# Shaping a minibinder for a winged helix-turn-helix regulator

The target is a winged helix-turn-helix transcriptional regulator from an Anaerolineae bacterium, and the sequence used here may be just one domain of it. The binding site combines aromatic and aliphatic side chains on several helices with a polar loop that carries a tyrosine.

Target sequence: MLGIDDPNRCNEQVKPWHTFLRVHSKVLSALTADMEAEQGIPLTWYYVLFHLNNDYTDKLRLQDLAEAVDLSQSGLTRLLDRMAEAGLVERRPCATDRRGAYAIITSVGKVKLEVATRTYLRGIVEHFMRHLTEEDVEALLNAFNKILIAEADATKGDNRC

Starting minibinder, 92 residues: SRFAAVIIRFLIRQIRSSNRSDRQFRRRFLEDLFWIYYFLLFVGNTELAERFLRFIYRIYRRRRRRRSSSLTDSEWREIYRFLRRLLRRLSQ

Here is the predicted structure of the unmutated complex.
Amino acid sequence: MLGIDDPNRCNEQVKPWHTFLRVHSKVLSALTADMEAEQGIPLTWYYVLFHLNNDYTDKLRLQDLAEAVDLSQSGLTRLLDRMAEAGLVERRPCATDRRGAYAIITSVGKVKLEVATRTYLRGIVEHFMRHLTEEDVEALLNAFNKILIAEADATKGDNRC
Amino acid sequence: SRFAAVIIRFLIRQIRSSNRSDRQFRRRFLEDLFWIYYFLLFVGNTELAERFLRFIYRIYRRRRRRRSSSLTDSEWREIYRFLRRLLRRLSQ
């Protein structure tokens, strides 16, 4: 790892990262509480519904959905079973991939997504955006995009197709 | 609404980046377009939200019919122009 010989210099290098982690944790907790209180679902369920609806076919293969919500496939499967019990999604075998399956958002799930999106966006405004200036938002977007571009270039060297 | 303009200007700049070939970039960009749609609904601009959603569907269903993972240069230019028009409306 980088040899940090000056503790004060090391502290200055990691402080923005640790501050980001604290802000992320606090905002995420508030969004989760909003979603539970107003919609009766975990925030993770909301993210699953959003990604399923984002595909235009209302379905995604389980491996793609797991990647999108940053869960293991086994973790996603257990979560989808609970969501299916609530009537929000279904799982179907993939006709073209015998080891694959996909998840489908139901009409009930689409209605839930629509109303839950209002809760989510209000939470983003109330817990995050209203505390910031336009200059702050622009600086955040520019800084984070630099990192996303750099990390994407690194993964391109892994032969992506 | 003022934050929407900042976000839209940011997305317009991203269209010109060389990252358009990256699959995760394209996925995140599409997600950002849907977030703009939801924001338009949230602020009550239902007419513009519906027009934007129809535009998104037209572009990306064309891609899907081609069975392509990417948009054409022409399609990216269509998105650029729509975002520019949207930005002008929000600044009024």

All structures and binding outcomes below are computed from modelled complexes, not measured.

Three binder helices make the starting interface. On helix 1, F3, V6 and F10 lie along the target from M129 to N145, and R13 hydrogen bonds to target N142. Helix 2 sets W35 against target Y46, F50, Y120 and L121, with its own E31, F34, Y38 and F42 making further contacts. Helix 3 reaches the polar loop, where binder Y57 and R64 meet target Y56 and T57.

Each variant is built from the current lead, initially the starting design, and compared with it. All substitutions are in the binder.

## Helix 1 and the rim of the interface

L30W, on helix 2, is expected to give a weaker binder. The original leucine only grazes target N54 and Y56. With tryptophan there, the model finds no reliable binding arrangement, so the new contacts are unknown. A bulky indole may be hard to fit beside this loop. L30 stays.

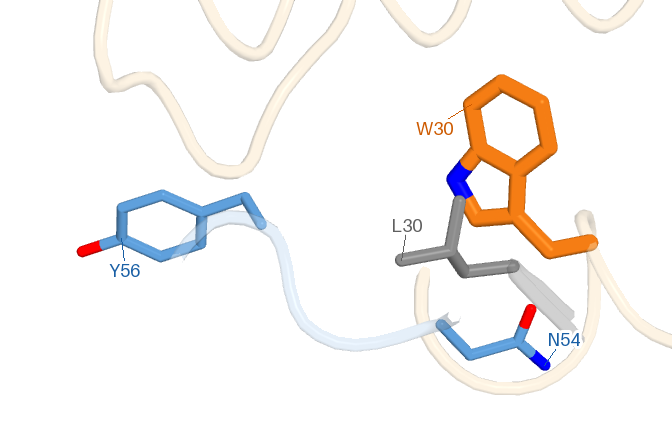
L30W beside target N54 and Y56, with the old side chain in gray, the new one in orange and target residues in blue. These views use one predicted model apiece and draw its polar contacts as dashes; the description keeps to bonds found in a majority of the models.

R2E, in the loop before helix 1, also lowers predicted binding. Binder R2 rests against target E134, whereas the glutamate variant cannot be placed with confidence. Reversing the charge next to an acidic residue plausibly turns attraction into repulsion.

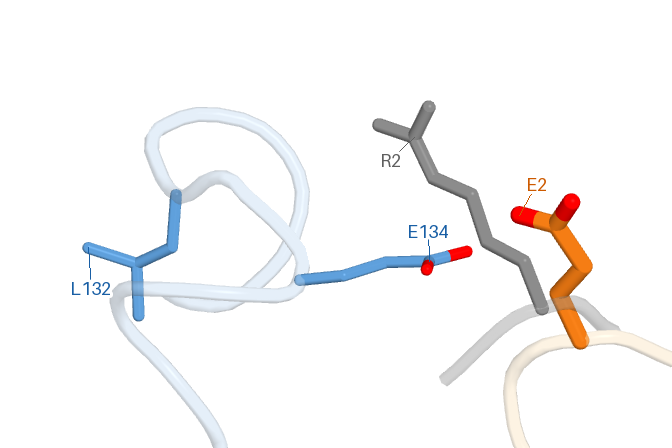
R2E near target L132 and E134, with the variant laid onto the earlier design's pose.

With F10I on helix 1, the design is expected to be a much weaker binder. The phenyl ring lies against target L141 and N145, and no dependable complex emerges without it. Isoleucine is still hydrophobic, but it is shorter and branches near the backbone, so it probably cannot cover the same surface.

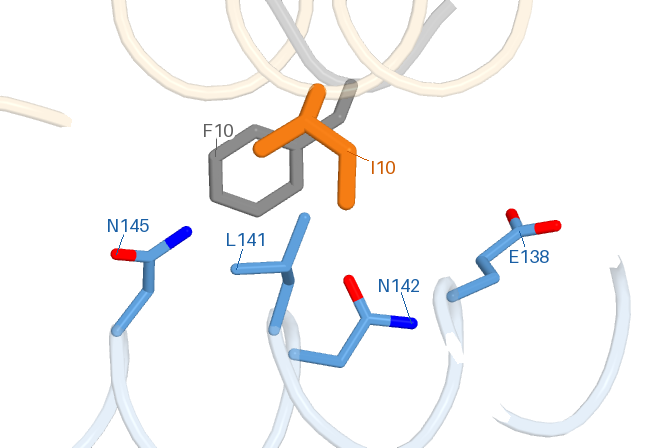
F10I with target E138, L141, N142 and N145.

The helix 1 pair F10V/Q14M is predicted to bind more weakly. In the current lead, F10 covers target L141 and N145, while Q14 just brushes that asparagine. The variant's placement is uncertain. A need for the ring would fit both substitutions at position 10, although the effect of methionine cannot be separated out. Neither change is kept.

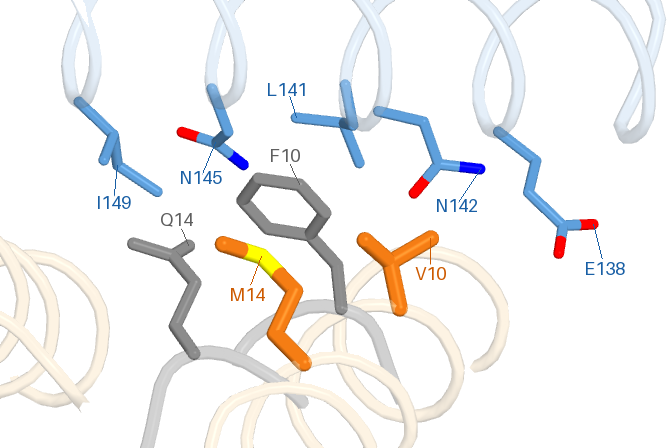
F10V/Q14M with target E138, L141, N142, N145 and I149.

## Around the target's polar loop and C-terminal helix

Y60R, on helix 3, leaves expected binding about the same. The tyrosine makes only glancing contact with target Y56. Arginine lies against that ring, hydrogen bonds to the backbone of target N53, D55 and Y56, and forms a salt bridge with target D58. Binder E31, R63 and R64 gain loop contacts too.

However, the new positive charge sits near target K110, binder F34 and Y38 both lose target F50, and F34 also leaves target N54. The gains at the loop may be cancelled by these costs, and the current lead is unchanged.

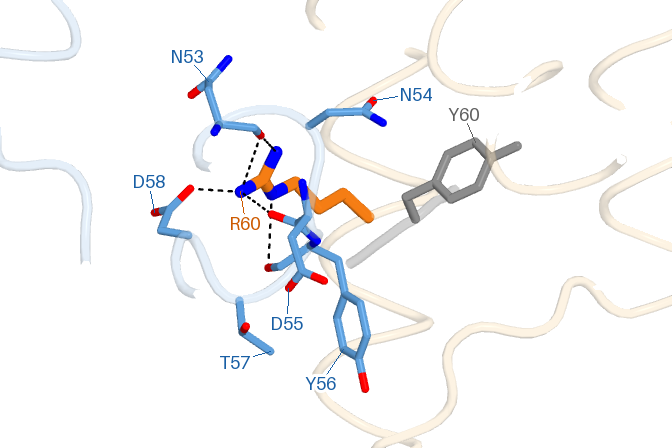
Y60R beside the target loop from N53 to D58, with the old binder laid onto the new pose.

A weaker binder is expected from D22E, in the loop before helix 2. The aspartate has marginal contact with target K156, and the glutamate variant yields no trustworthy pose. The charge is the same and the side chain only one methylene longer, so the contacts offer little explanation.

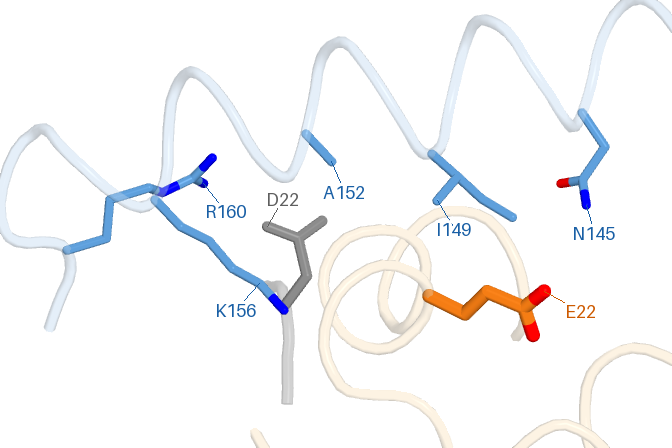
D22E laid onto the earlier design's pose, near target N145, I149, A152, K156 and R160.

R28S, on helix 2, reduces predicted affinity. The arginine only skims target L148, and the serine variant's contacts cannot be assigned. Serine favors helices less than arginine does, so the cost may arise within the binder itself.

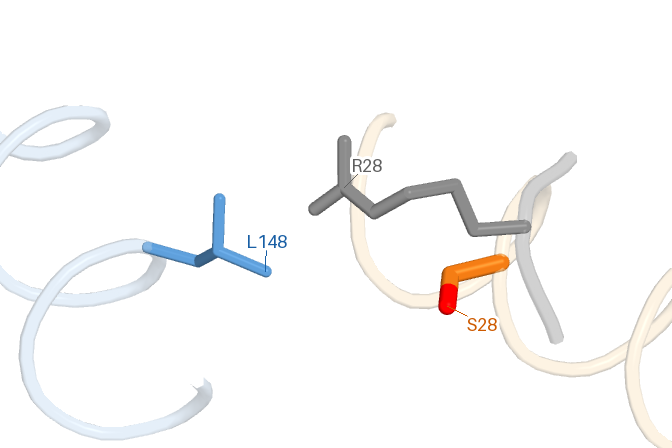
R28S next to target L148.

Combining a loop and a helix 2 substitution, D22S/L30M is expected to be a weaker binder. Both original residues are peripheral, with D22 near target K156 and L30 near target N54 and Y56. The modelled complex becomes unreliable. Losing a negative charge near the lysine could matter, but this pair cannot show which change is responsible.

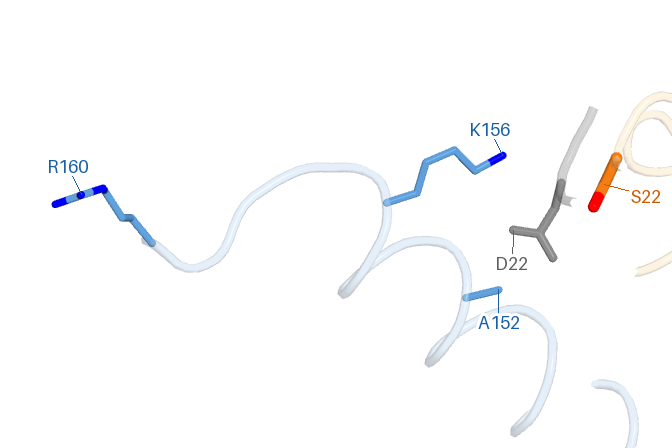
D22S with target A152, K156 and R160.

L30M on its own is likewise predicted to weaken binding. Leucine's light contact with target N54 and Y56 again gives way to an uncertain pose, so the previous loss need not have come from D22S. Since both tryptophan and methionine fare worse, leucine's shape may matter more than its sparse contacts suggest. The starting design is still the current lead.

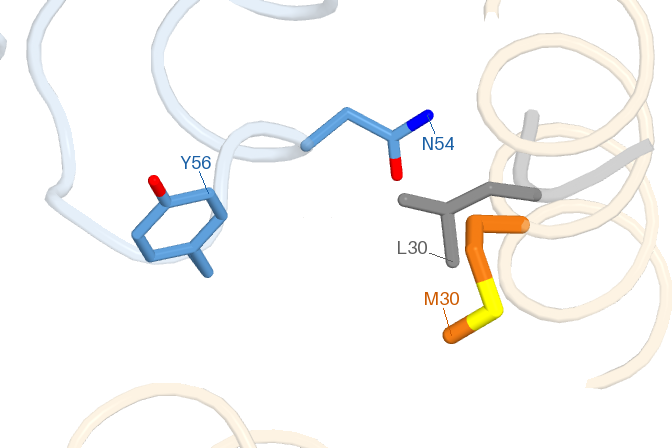
L30M beside target N54 and Y56.

## The central helical patch and its flanks

F42Y/Y60E, on helices 2 and 3, is expected to be a much stronger binder. F42 sits against target L121 and R122, and tyrosine keeps both while also reaching target R118. At position 60, glutamate settles against target Y56, which the old tyrosine hardly reached.

A ring with a polar tip plausibly suits a leucine bordered by arginines, and glutamate may fit the loop more easily than a second aromatic ring. Neither substitution is tested alone, so the gain belongs to the pair, and both enter the current lead.

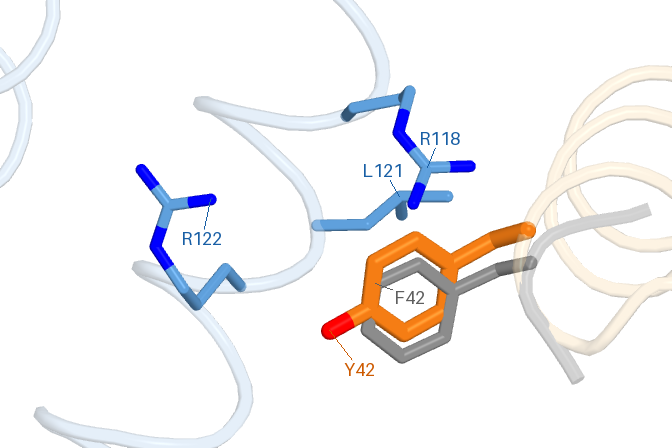
F42Y with target R118, L121 and R122.

R28W, on helix 2, makes no appreciable difference to predicted binding. In the current lead this arginine has no persistent target contact, while tryptophan leans on target L148. An added hydrophobic contact at the edge apparently contributes little, and R28 is retained.

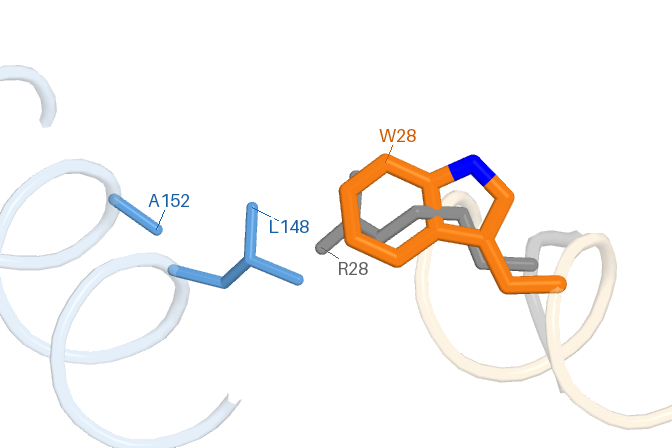
R28W near target L148 and A152.

Y42I is expected to make a far weaker binder. Isoleucine still touches target R118 and L121 but loses R122. Across the interface, binder F34 parts from target Y56 and binder R64 from target T57. An aromatic ring at position 42 seems to span this patch and help seat the whole binder, so the tyrosine stays.

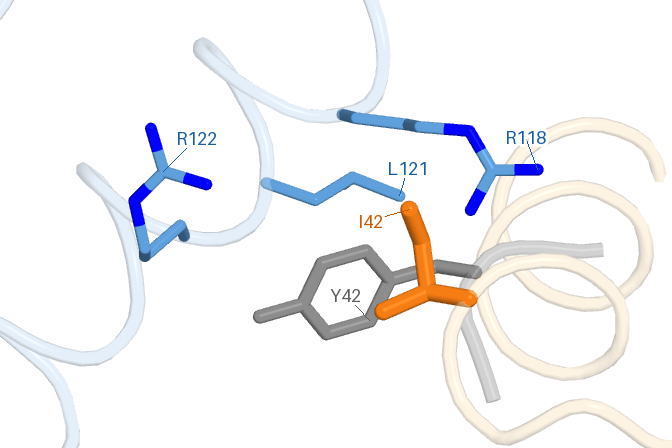
Y42I with target R118, L121 and R122.

Predicted binding falls with R27Y, early in helix 2. Arginine lightly touches target L60, whereas tyrosine finds no lasting partner. Binder F34 and R64 again lose target Y56 and T57, respectively, which suggests that a peripheral change can shift the binder against the loop.

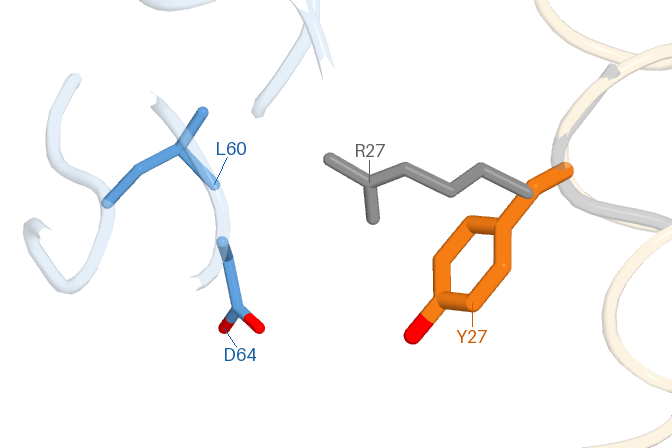
R27Y near target L60 and D64.

## Where helices 2 and 3 meet the target

F34N, in the middle of helix 2, is expected to be a stronger binder. Phenylalanine contacts target F50, N54 and Y56, and asparagine keeps only Y56. The gains appear elsewhere: binder Y57 meets target D55, binder E60 hydrogen bonds to target T57, and binder R2 forms a salt bridge with target E134. A smaller, polar residue may let helix 3 sit better against the loop. N34 joins Y42 and E60 in the current lead.

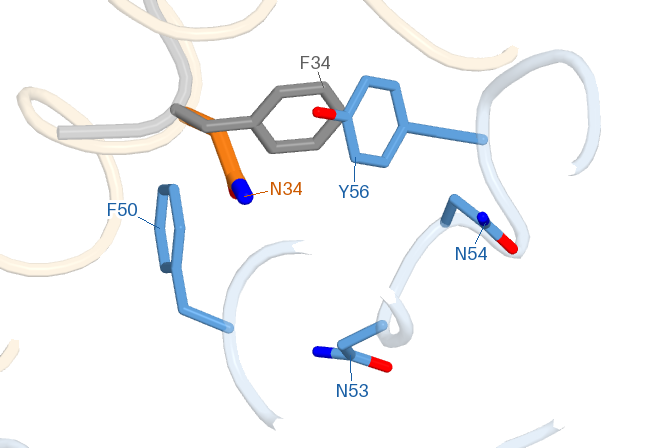
F34N with target F50, N53, N54 and Y56.

One helical turn along, Y38N gives what is expected to be a weaker binder. Tyrosine lies against target F50 and T117 and hydrogen bonds to target N53. Asparagine retains only T117, while binder Y57 loses target D55 and binder E60 loses target T57. Although asparagine can form hydrogen bonds, it probably lacks the reach to link the target's helices with its loop. Y38 is kept.

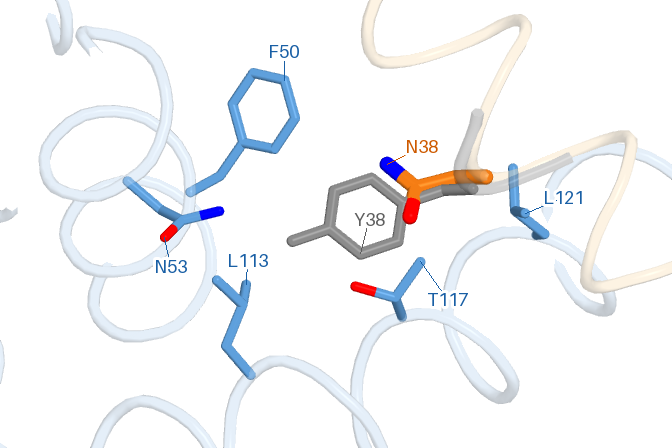
Y38N among target F50, N53, L113, T117 and L121.

R23N, at the start of helix 2, weakens modelled binding. Neither side chain has a stable contact with the target, so the effect looks indirect. Binder L53 gains target Y56, but the salt bridge from binder R26 to target D58 disappears, as does the hold of binder E60 on target T57. Those losses may outweigh the new packing.

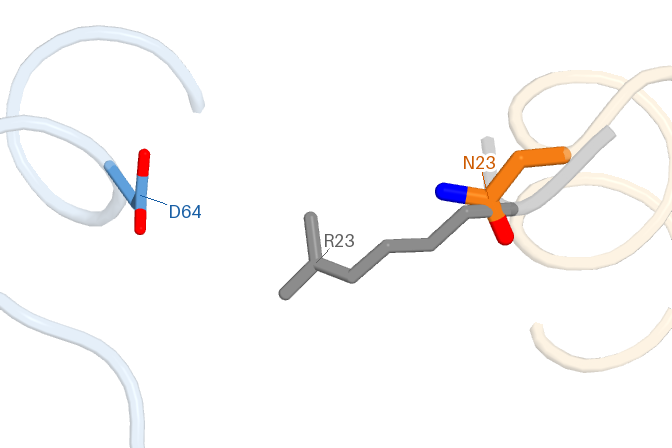
R23N with target D64.

On helix 3, R63F is expected to produce a much weaker binder. Arginine forms a salt bridge with target D58, which phenylalanine trades for packing against target Y56. Binder R26 also loses its bridge to D58, and binder Y57 leaves target D55 and Y56. New loop contacts from binder L30 and N34 do not make up the difference. Charge pairing at target D58 appears more useful than another ring here, and R63 remains.

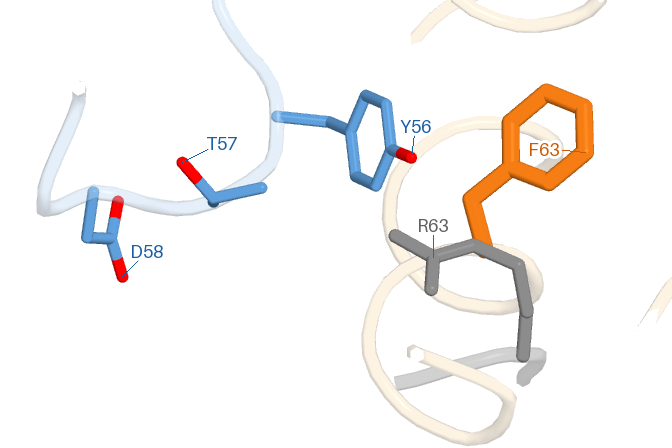
R63F beside target Y56, T57 and D58.

With F39W on helix 2, a stronger binder is expected. Phenylalanine only just reaches target L121, whereas the larger indole rests on target V125, plausibly extending the hydrophobic patch around binder W35. Meanwhile, binder R2 exchanges its salt bridge with target E134 for a hydrogen bond to the backbone of target L132. W39 is carried forward.

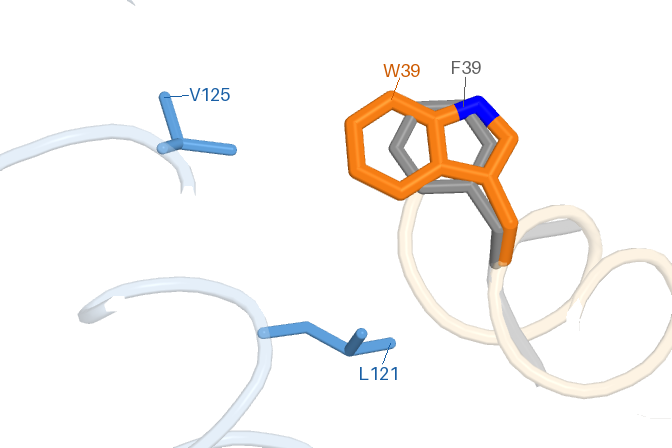
F39W with target L121 and V125.

## What this target wants from a binder

The best design overall carries F34N/F39W/F42Y/Y60E. It is expected to be a much stronger binder than the starting design, and its interface is predicted with confidence.

Final sequence: SRFAAVIIRFLIRQIRSSNRSDRQFRRRFLEDLNWIYYWLLYVGNTELAERFLRFIYRIERRRRRRRSSSLTDSEWREIYRFLRRLLRRLSQ

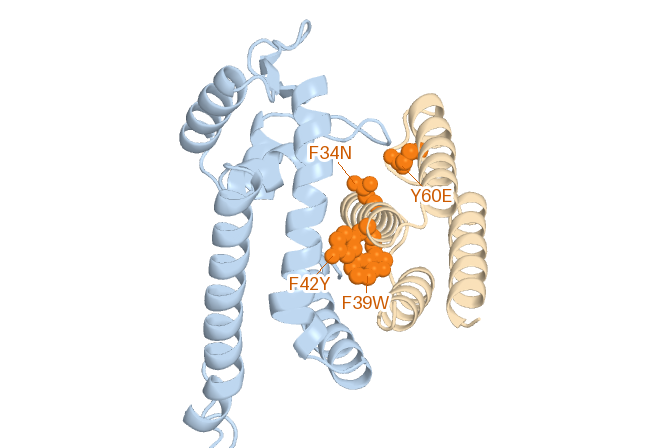
The whole final complex, with the target in pale blue, the binder in pale orange and the side chains that differ from the start as orange spheres.

At the center, the predictions favor large aromatics on binder helix 2. Y38 links target F50, T117 and N53, W39 reaches target V125, and Y42 spans target R118, L121 and R122. On helix 1, they favor the F10 ring against target L141 and N145, preceded by arginine rather than glutamate at position 2. Binder F3 and W35 also pack broadly, though neither is varied.

At the target's loop, the predictions favor a more polar set: a small N34 beside target Y56, E60 (introduced together with Y42) hydrogen bonding to target T57, and R26 and R63 pairing with target D58. Binder E60 also lies near that aspartate, a possible repulsion that the arginines may offset.

The changes to avoid, by these predictions, are shrinking the aromatics at binder positions 10, 38 and 42, placing an acid at position 2 near target E134, and swapping R63 for a hydrophobic ring. Binder D22, R23, R27, R28 and L30 deserve caution too, since none of the substitutions tried at these peripheral positions improves predicted binding.